Reading a nanobody interface on an S24/S26 family peptidase

The covered surface is a largely nonpolar patch of beta strands, with charged residues at its rim, on an Aureispira S24/S26 family peptidase (possibly a single domain of it). The binder is a nanobody. Every structure and binding change here is a computer prediction, not an observation.

Target sequence: MNNLAFYIQGNSMAPTISNGDMVICRELEPFESIEENELYAIITTSGIVMVKRIQKVRRNGNSQIIQLKLADDNQPEKSAFKIPTCNIRTLLKVEEKLTATA

Starting nanobody: QVKLEESGGGLVQAGGSLRLSCAASERTSNIAFMAWFRQAPGAEREFVAVIDWSTGRTYYADSVKGRFTISRDNAKVTVYLQMNNLKREDTAVYFCAVIIRTRLYGNLVFDVYWGQGTQVTVSS

Predicted complex (target, then binder):
């Protein structure tokens, strides 16, 4: 099971996570449910790493997750966008934060 | 894989002291931070203290500032937590973490390894 940490650049997740903070994340277990309104790190198939709040999980008729609605905490309504799960390589739950003053 | 061995936990009376140790079993030049976290029964794990491995700078949670001191021995790849003036609310399993620089898909990222934890119990 992989535990990864990332530095956060920018203020998109302010005030929850500030520029220069480090987040410590855990890769989800197989069949682990995704918790709506929680923080996740997303690594896309193109190699982009982002930290967002998952506002909504969309499923198909077989209960497979096919889409996530993601948002920035600093502008949750304006920033919201949808990503199909086929464009996600890795999803990790944000578990800890180390502040920039740390 | 980095293995962490924690020690020094135990039962102590309120107002007492304990010193925790955490040794990494394999050497690496890429350590960025070593840290202590704790988890009380029924609570989420919380940050306690961190040391920047290269500079030796330290940072603490407000709840322990002035009572706990994190320190390191670079040669032994070991981090310590000196815990003074212990209170009942300090009762928890204490976890060591090491945070190691790496790359994933061209990005600077960090691998995180956790120890198995050591119990600290502060009695009345």
């Amino acid at each position: 099971m992989n535990n990864l940490a990332f530095y956060i650049q920018g203020n998109s997740m302010a005030p929850t996570i500030s520029n220069g903070d480090m987040v410590i994340c855990r890769e989800l277990e197989p069949f682990e449910s995704i918790e709506e309104n929680e923080l996740y790190a997303i690594i896309t198939t193109s190699g982009i790493v982002m930290v967002k709040r998952i506002q909504k999980v969309r499923r198909n008729g077989n209960s497979q997750i096919i889409q996530l609605k993601l948002a920035d905490d600093n502008q949750p309504e304006k920033s919201a966008f949808k990503i199909p799960t086929c464009n996600i390589r890795t999803l990790l739950k944000v578990e800890e934060k180390l502040t920039a003053t740390a | 894989q980095v293995k962490l061995e924690e020690s020094g936990g135990g039962l102590v009376q309120a107002g007492g002291s304990l010193r925790l140790s955490c040794a990494a079993s394999e050497r690496t030049s890429n350590i960025a931070f070593m840290a202590w976290f704790r988890q009380a029964p029924g609570a989420e794990r919380e940050f306690v203290a961190v040391i920047d491995w290269s500079t030796g700078r330290t940072y603490y949670a407000d709840s322990v500032k002035g009572r706990f001191t994190i320190s390191r021995d670079n040669a032994k790849v070991t981090v310590y937590l000196q815990m003074n003036n212990l209170k009942r609310e300090d009762t928890a399993v204490y976890f060591c973490a090491v945070i190691i620089r790496t790359r994933l898909y061209g990005n600077l990222v960090f691998d995180v390894y956790w120890g198995q934890g050591t119990q600290v119990t502060v009695s009345s």

Numbering runs sequentially along each chain, without an antibody scheme. Substitutions are always in the nanobody. Each variant is built on and compared with the reference, the best design so far.

Variant 1. V50 in CDR2 has no steady contact. In CDR3, I99 touches target M22, while F110 lies against target A5, Y7 and M22 and hydrogen-bonds to A5, backbone to backbone. What is the binding verdict on V50A/I99V/F110W?

Result: Unfavorable, with much weaker predicted binding. No reliable pose emerges. Shrinking one neighbor of M22 while enlarging another may spoil the fit.

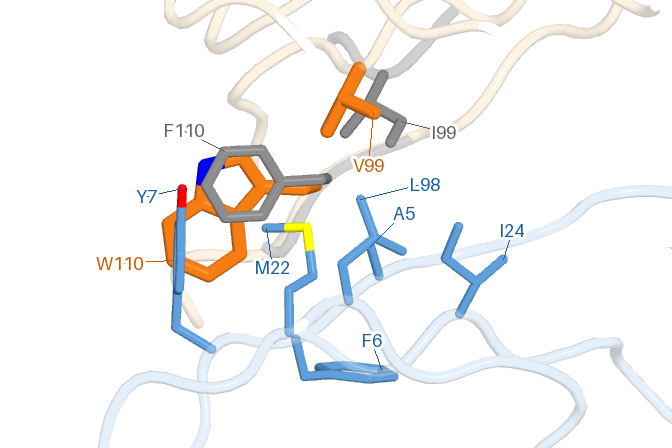
F110W and I99V near target A5, Y7 and M22, with old side chains gray, new ones orange and target residues blue. These views use one predicted model apiece and draw its polar contacts as dashes; the text goes by what most predictions agree on, which may be fewer bonds.

Variant 2. F33 in CDR1 shares target Y7 and M22 with F110. Does F33I/V50L/F110L cost any binding?

Result: Yes, predicted binding falls. L50 reaches target L98 and L110 keeps that position's contacts, but I33 loses Y7. Removing both rings may leave this patch less well covered.

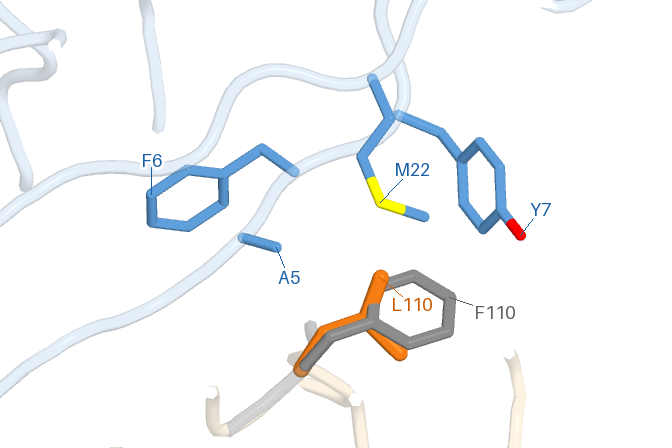
F110L beside target A5, Y7 and M22.

Variant 3. Y59 in CDR2 rests on target T101 and A102. N107 in CDR3 hydrogen-bonds to the target G47 backbone and touches V49. How is binding affected by Y59F/N107D/F110L?

Result: Negatively, in the model. D107 trades its contacts for a salt bridge with target R89, F59 shifts along the target's tail, and Y105 loses target I43. The new charge pair apparently cannot compensate.

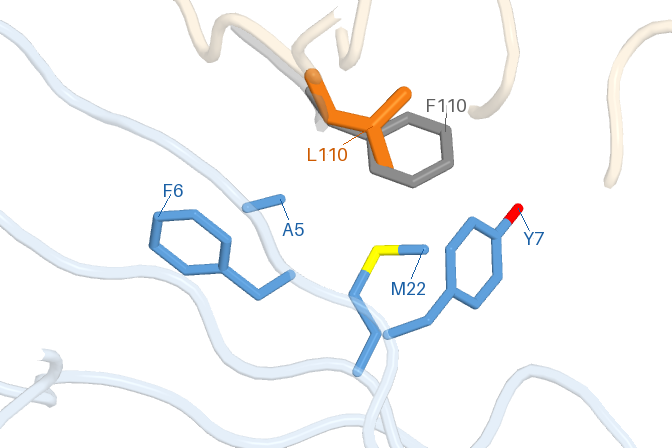
F110L with target A5, F6, Y7 and M22.

Variant 4. Y105 in CDR3 nestles against target I43, G47 and R89. Does Y105F/F110R, which also replaces the ring on M22, improve recognition?

Result: No, predicted recognition worsens sharply, and the pose is uncertain. A charge on the nonpolar patch is a plausible cause, though the lost hydroxyl may matter too.

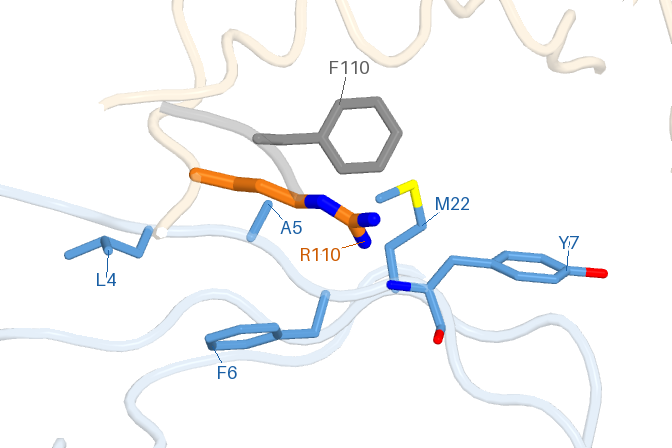
F110R near target A5, Y7 and M22.

Variant 5. V112 in CDR3 touches target N3, L4, A5 and I24, with a backbone hydrogen bond to N3. Does Y59T/F110Y/V112F weaken or strengthen binding?

Result: It greatly weakens predicted binding, leaving no dependable pose. Phenylalanine may be too bulky for the enclosed site at 112.

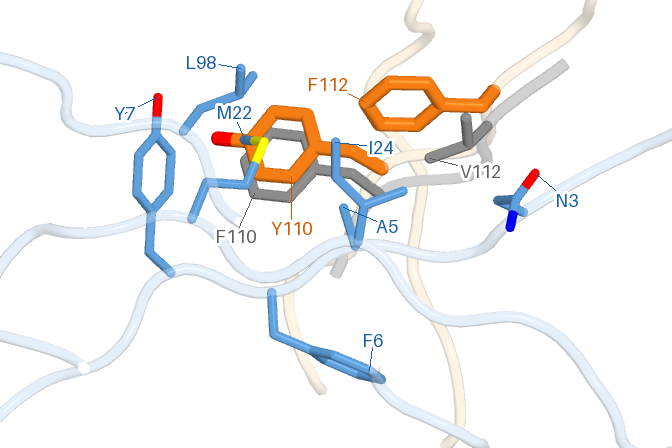
V112F and F110Y near target N3, A5, Y7 and I24.

Variant 6. L104 in CDR3 grazes target L4 and I43, next to Y105 on I43 and R89. What is the verdict on L104A/Y105R/F110L?

Result: Strongly unfavorable in the model, which cannot place the binder confidently. Two rings disappear, and R105 might repel target R89.

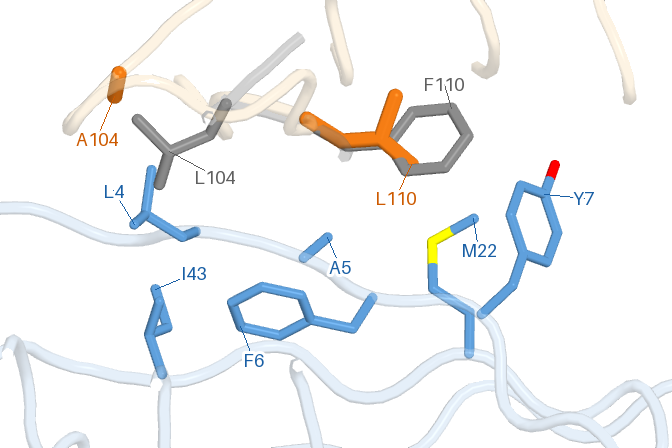
F110L and L104A near target L4, Y7, M22 and I43.

Variant 7. F33 and F110 both contact target Y7 and M22. Does F33L/F110Y cost any binding?

Result: No, predicted binding improves, and this becomes the reference. Y110 keeps every contact, L33 retains only M22, and framework F37 gains target L98. The smaller leucine may leave room for the hydroxyl, but neither substitution is tested alone.

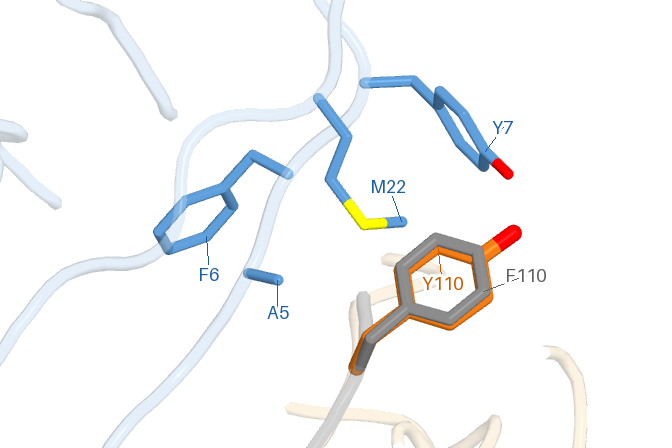
F110Y against target A5, Y7 and M22.

Variant 8. Within CDR3, I99 touches target M22, R103 has no steady partner, and D111 brushes target N3 and L4. How is binding affected by I99L/R103N/D111R?

Result: Positively, by prediction, so all three carry forward. L99 stays on M22, N103 remains free, and R111 only skims target N2, N3 and L4. The contacts do not explain the gain.

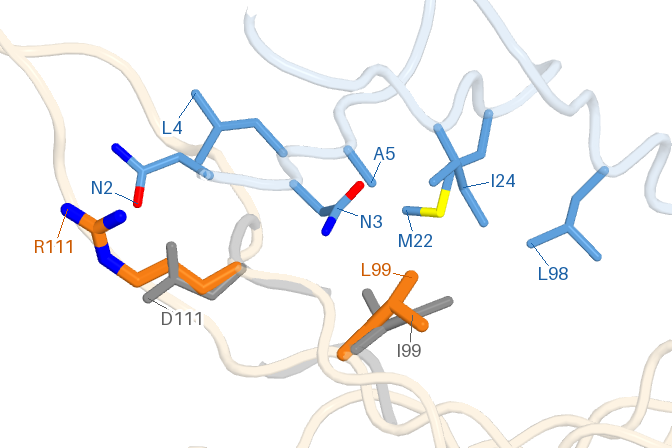
I99L and D111R near target N2, N3, L4 and M22.

Variant 9. Y105 now touches target I43 and R89, and Y110 covers target A5, Y7 and M22. Does Y105V/Y110K improve recognition?

Result: No, modelled recognition is far worse. V105 reaches only target V49, K110 keeps only A5, and N107 loses its hydrogen bond. Both rings probably supply coverage that these replacements cannot.

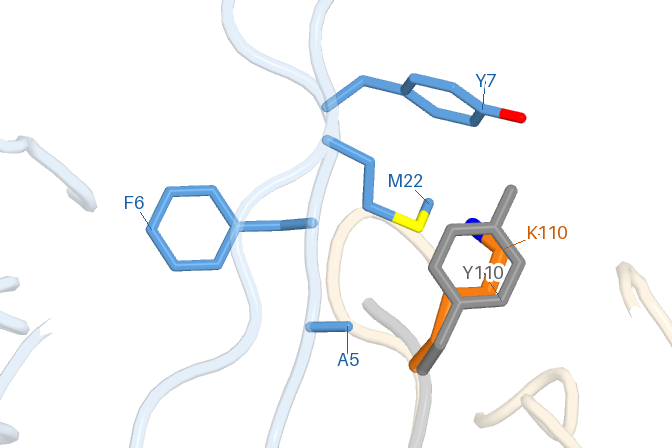
Y110K near target A5, Y7 and M22.

Variant 10. I31 in CDR1 and T102 in CDR3 lack steady contacts, while V109 in CDR3 grazes target A5 and F6. Does I31L/T102I/V109A weaken or strengthen binding?

Result: It strengthens predicted binding and becomes the reference. A109 settles on F6, L104 now rests on target F6 and I43, I102 brushes target L4, and L31 stays free. A smaller residue at 109 may let the loop sit closer.

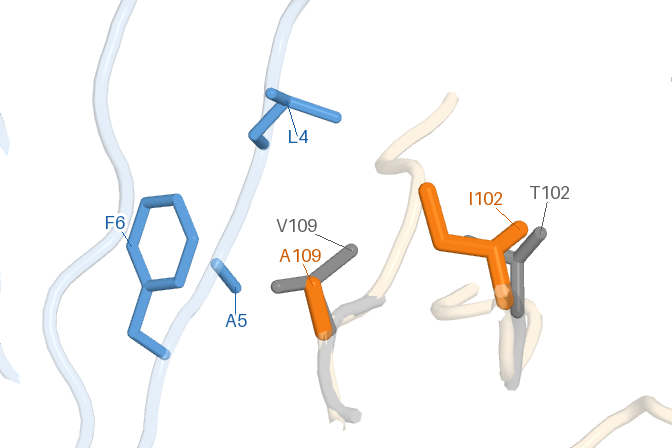
V109A and T102I near target L4, A5 and F6.

Variant 11. L99 contacts target M22, and V112 sits among target N3, L4, A5 and I24. What is the verdict on L99T/V112E?

Result: Unfavorable, with a large predicted loss and no trustworthy pose. Burying polar groups, especially a carboxylate, on these nonpolar residues is probably costly.

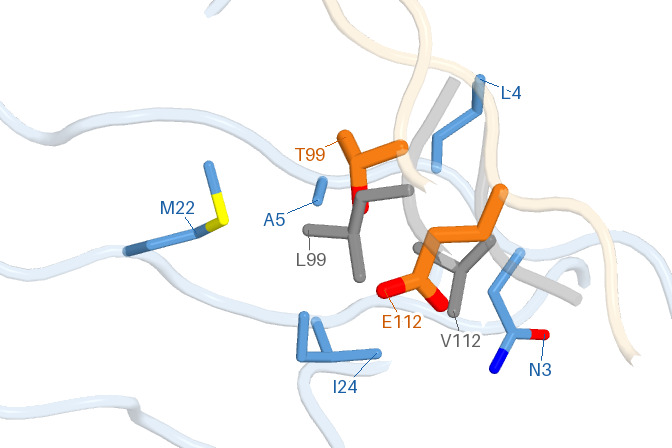
V112E and L99T near target L4, A5, M22 and I24.

Variant 12. Y59 touches target T101, N107 holds target G47 and V49, and Y110 spans target A5, Y7 and M22. Does Y59L/N107Y/Y110K cost any binding?

Result: Yes, a great deal in the model. L59 keeps T101, but Y107 loses the G47 hydrogen bond and K110 lies against M22 alone, though its backbone bond survives. Both losses plausibly contribute.

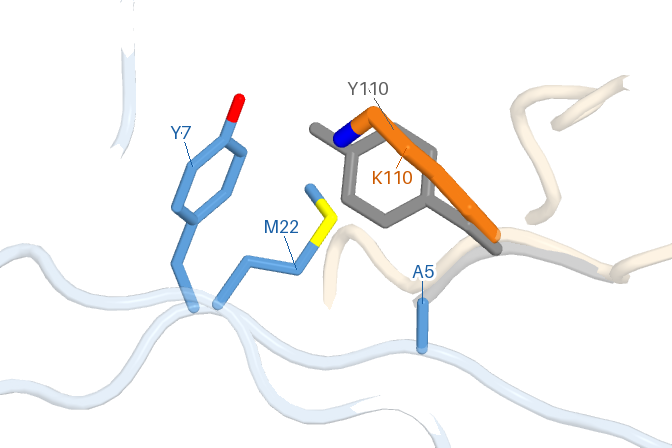
Y110K beside target A5, Y7 and M22.

Variant 13. Y59 meets target T101, L104 contacts target F6 and I43, and L108 in CDR3 skims F6. How is binding affected by Y59D/L104F/L108A?

Result: Negatively, by prediction. F104 adds target L4 and A108 still skims F6, but D59 hardly reaches the tail. Y105 loses target G47 and V112 loses target A5, suggesting a displaced loop.

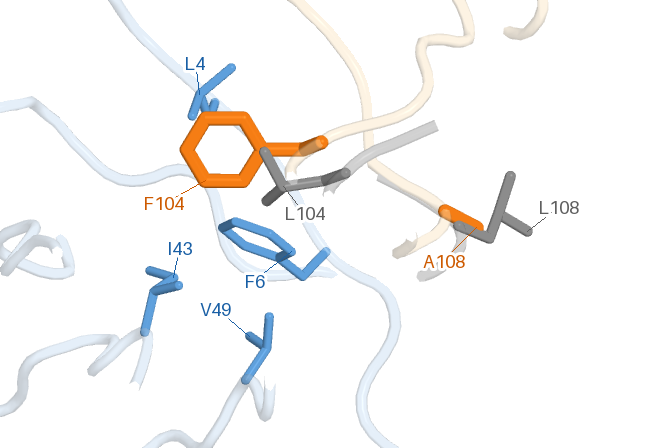
L104F and L108A near target L4, F6 and I43.

Variant 14. L33 and Y110 share target M22, and Y59 rests on target T101. Does L33I/Y59S/Y110D improve recognition?

Result: No, predicted recognition worsens. I33 keeps M22, S59 hydrogen-bonds to the target A100 backbone, and D110 hydrogen-bonds to target Y7 but leaves M22. The new bonds may soften the loss of nonpolar contact without offsetting it.

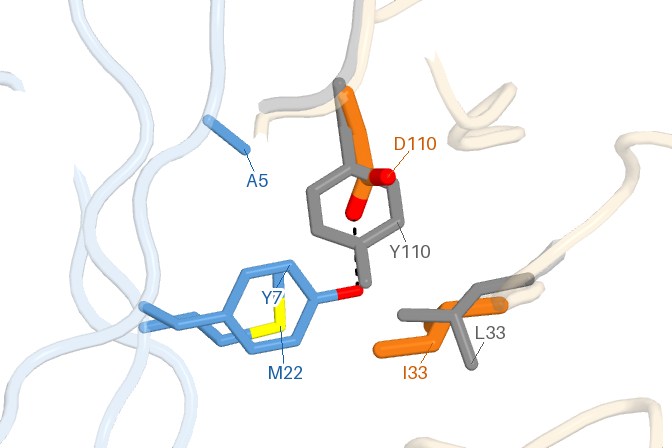
Y110D and L33I near target A5, Y7 and M22.

Variant 15. Y59 touches target T101, A109 touches target F6, and Y110 covers target A5, Y7 and M22. Does Y59N/A109E/Y110W weaken or strengthen binding?

Result: It weakens predicted binding severely. E109 and W110 keep the old contacts and N59 bonds to the target A100 backbone, yet L104 loses target F6 and I43. The larger side chains may push the loop away.

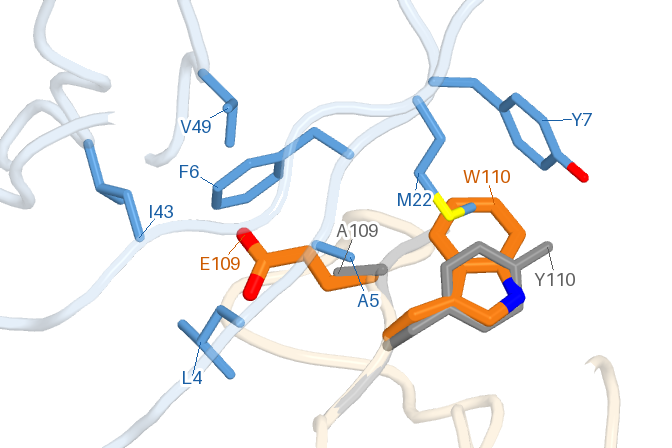
Y110W and A109E near target F6, Y7, M22 and I43.

Variant 16. L99 and Y110 both meet target M22, while I102 brushes target L4. What is the verdict on L99Q/I102L/Y110N?

Result: Unfavorable, with far weaker computed binding and an unresolved pose. Two polar amides probably make poor partners for the methionine.

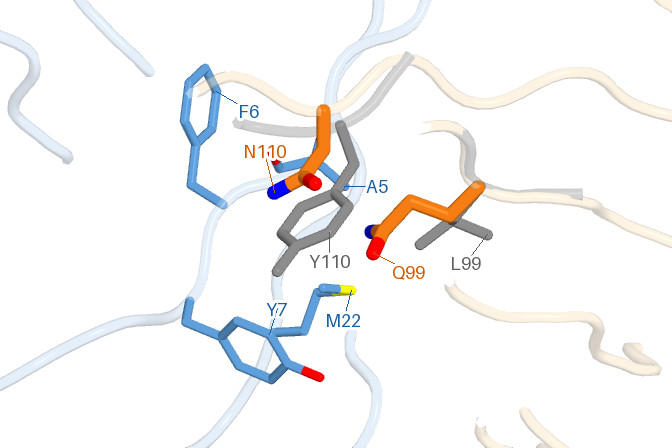
Y110N and L99Q near target A5, Y7 and M22, overlaid on the reference's pose.

Variant 17. N107 bonds to target G47, A109 touches target F6, and Y110 pairs its backbone with target A5. Does N107D/A109L/Y110P cost any binding?

Result: Yes, the predicted loss is large, with no credible pose. Proline lacks a backbone NH and probably disrupts the pairing, though the other substitutions may contribute.

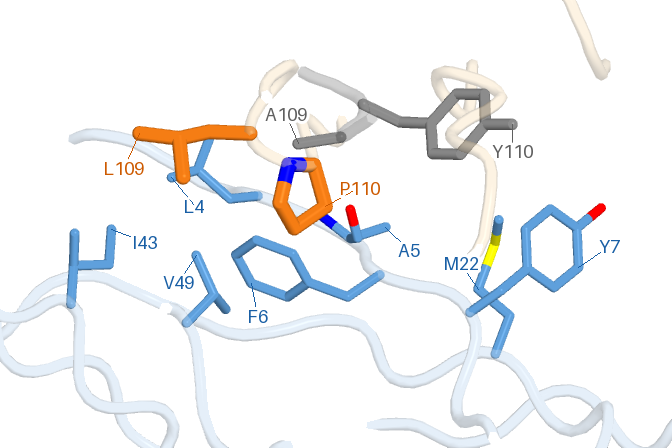
Y110P and A109L near target A5, F6 and Y7, overlaid on the reference's pose.

Variant 18. L99 and Y110 contact target M22, and A109 contacts target F6. How is binding affected by L99I/A109V/Y110F?

Result: Negatively, in the model. These three starting residues keep the contacts, and V109 adds target L4, but L104 again loses target F6 and I43. This fits the idea that 109 needs to be small.

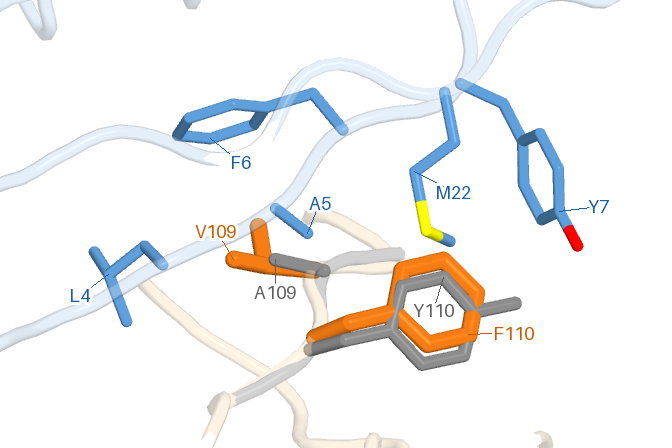
Y110F and A109V near target L4, F6, Y7 and M22.

Variant 19. L33 and Y110 touch target M22, and L104 lies on target F6 and I43. Does L33R/L104I/Y110T improve recognition?

Result: No, predicted recognition drops steeply. R33 only grazes the surface, I104 reaches just target L4, and T110 hydrogen-bonds to the target A5 backbone but abandons Y7 and M22. The nonpolar patch is probably left too exposed.

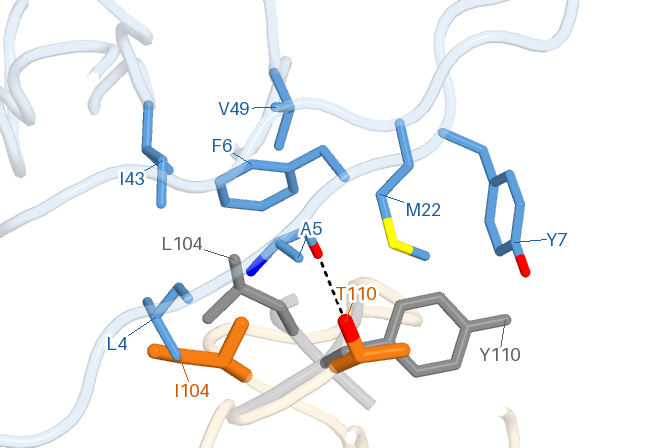
Y110T and L104I near target A5, F6, M22 and I43.

The best design is variant 10, carrying I31L/F33L/I99L/T102I/R103N/V109A/F110Y/D111R. Its modelled interface is confident, and its predicted binding is far better than the start's.

Final nanobody: QVKLEESGGGLVQAGGSLRLSCAASERTSNLALMAWFRQAPGAEREFVAVIDWSTGRTYYADSVKGRFTISRDNAKVTVYLQMNNLKREDTAVYFCAVLIRINLYGNLAYRVYWGQGTQVTVSS

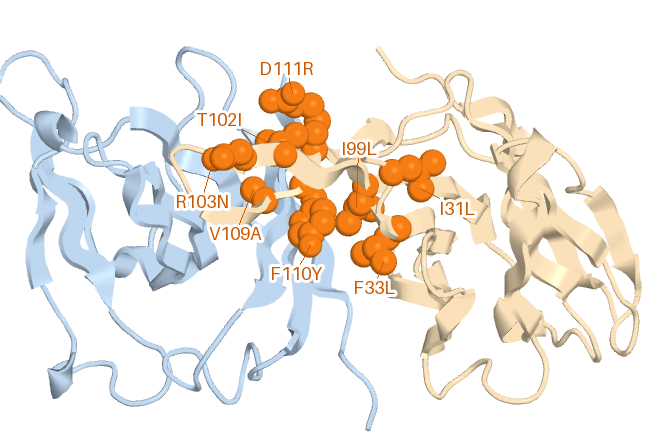
The final complex, target pale blue and binder pale orange, with side chains that differ from the start as orange spheres.

The predictions favor a CDR3 that pairs with the target's first strand, through backbone bonds from 110 to target A5 and from 112 to target N3. They favor tyrosine at 110 with leucines at 33 and 99 around target M22, and a compact valine at 112. Over target F6, a small alanine at 109 accompanies good contact from L104. Y105 covers target I43 and R89, N107 bonds to target G47, and Y59 rests on target T101. Framework F37, R45, F47 and W114, never varied, cover target I24, E96 and L98.

Since substitutions always come in groups, each preference is an inference. The predictions argue against charged or small polar residues around target M22, proline or tryptophan at 110, bulk or charge at 109 and 112, and trading nonpolar coverage for an extra hydrogen bond.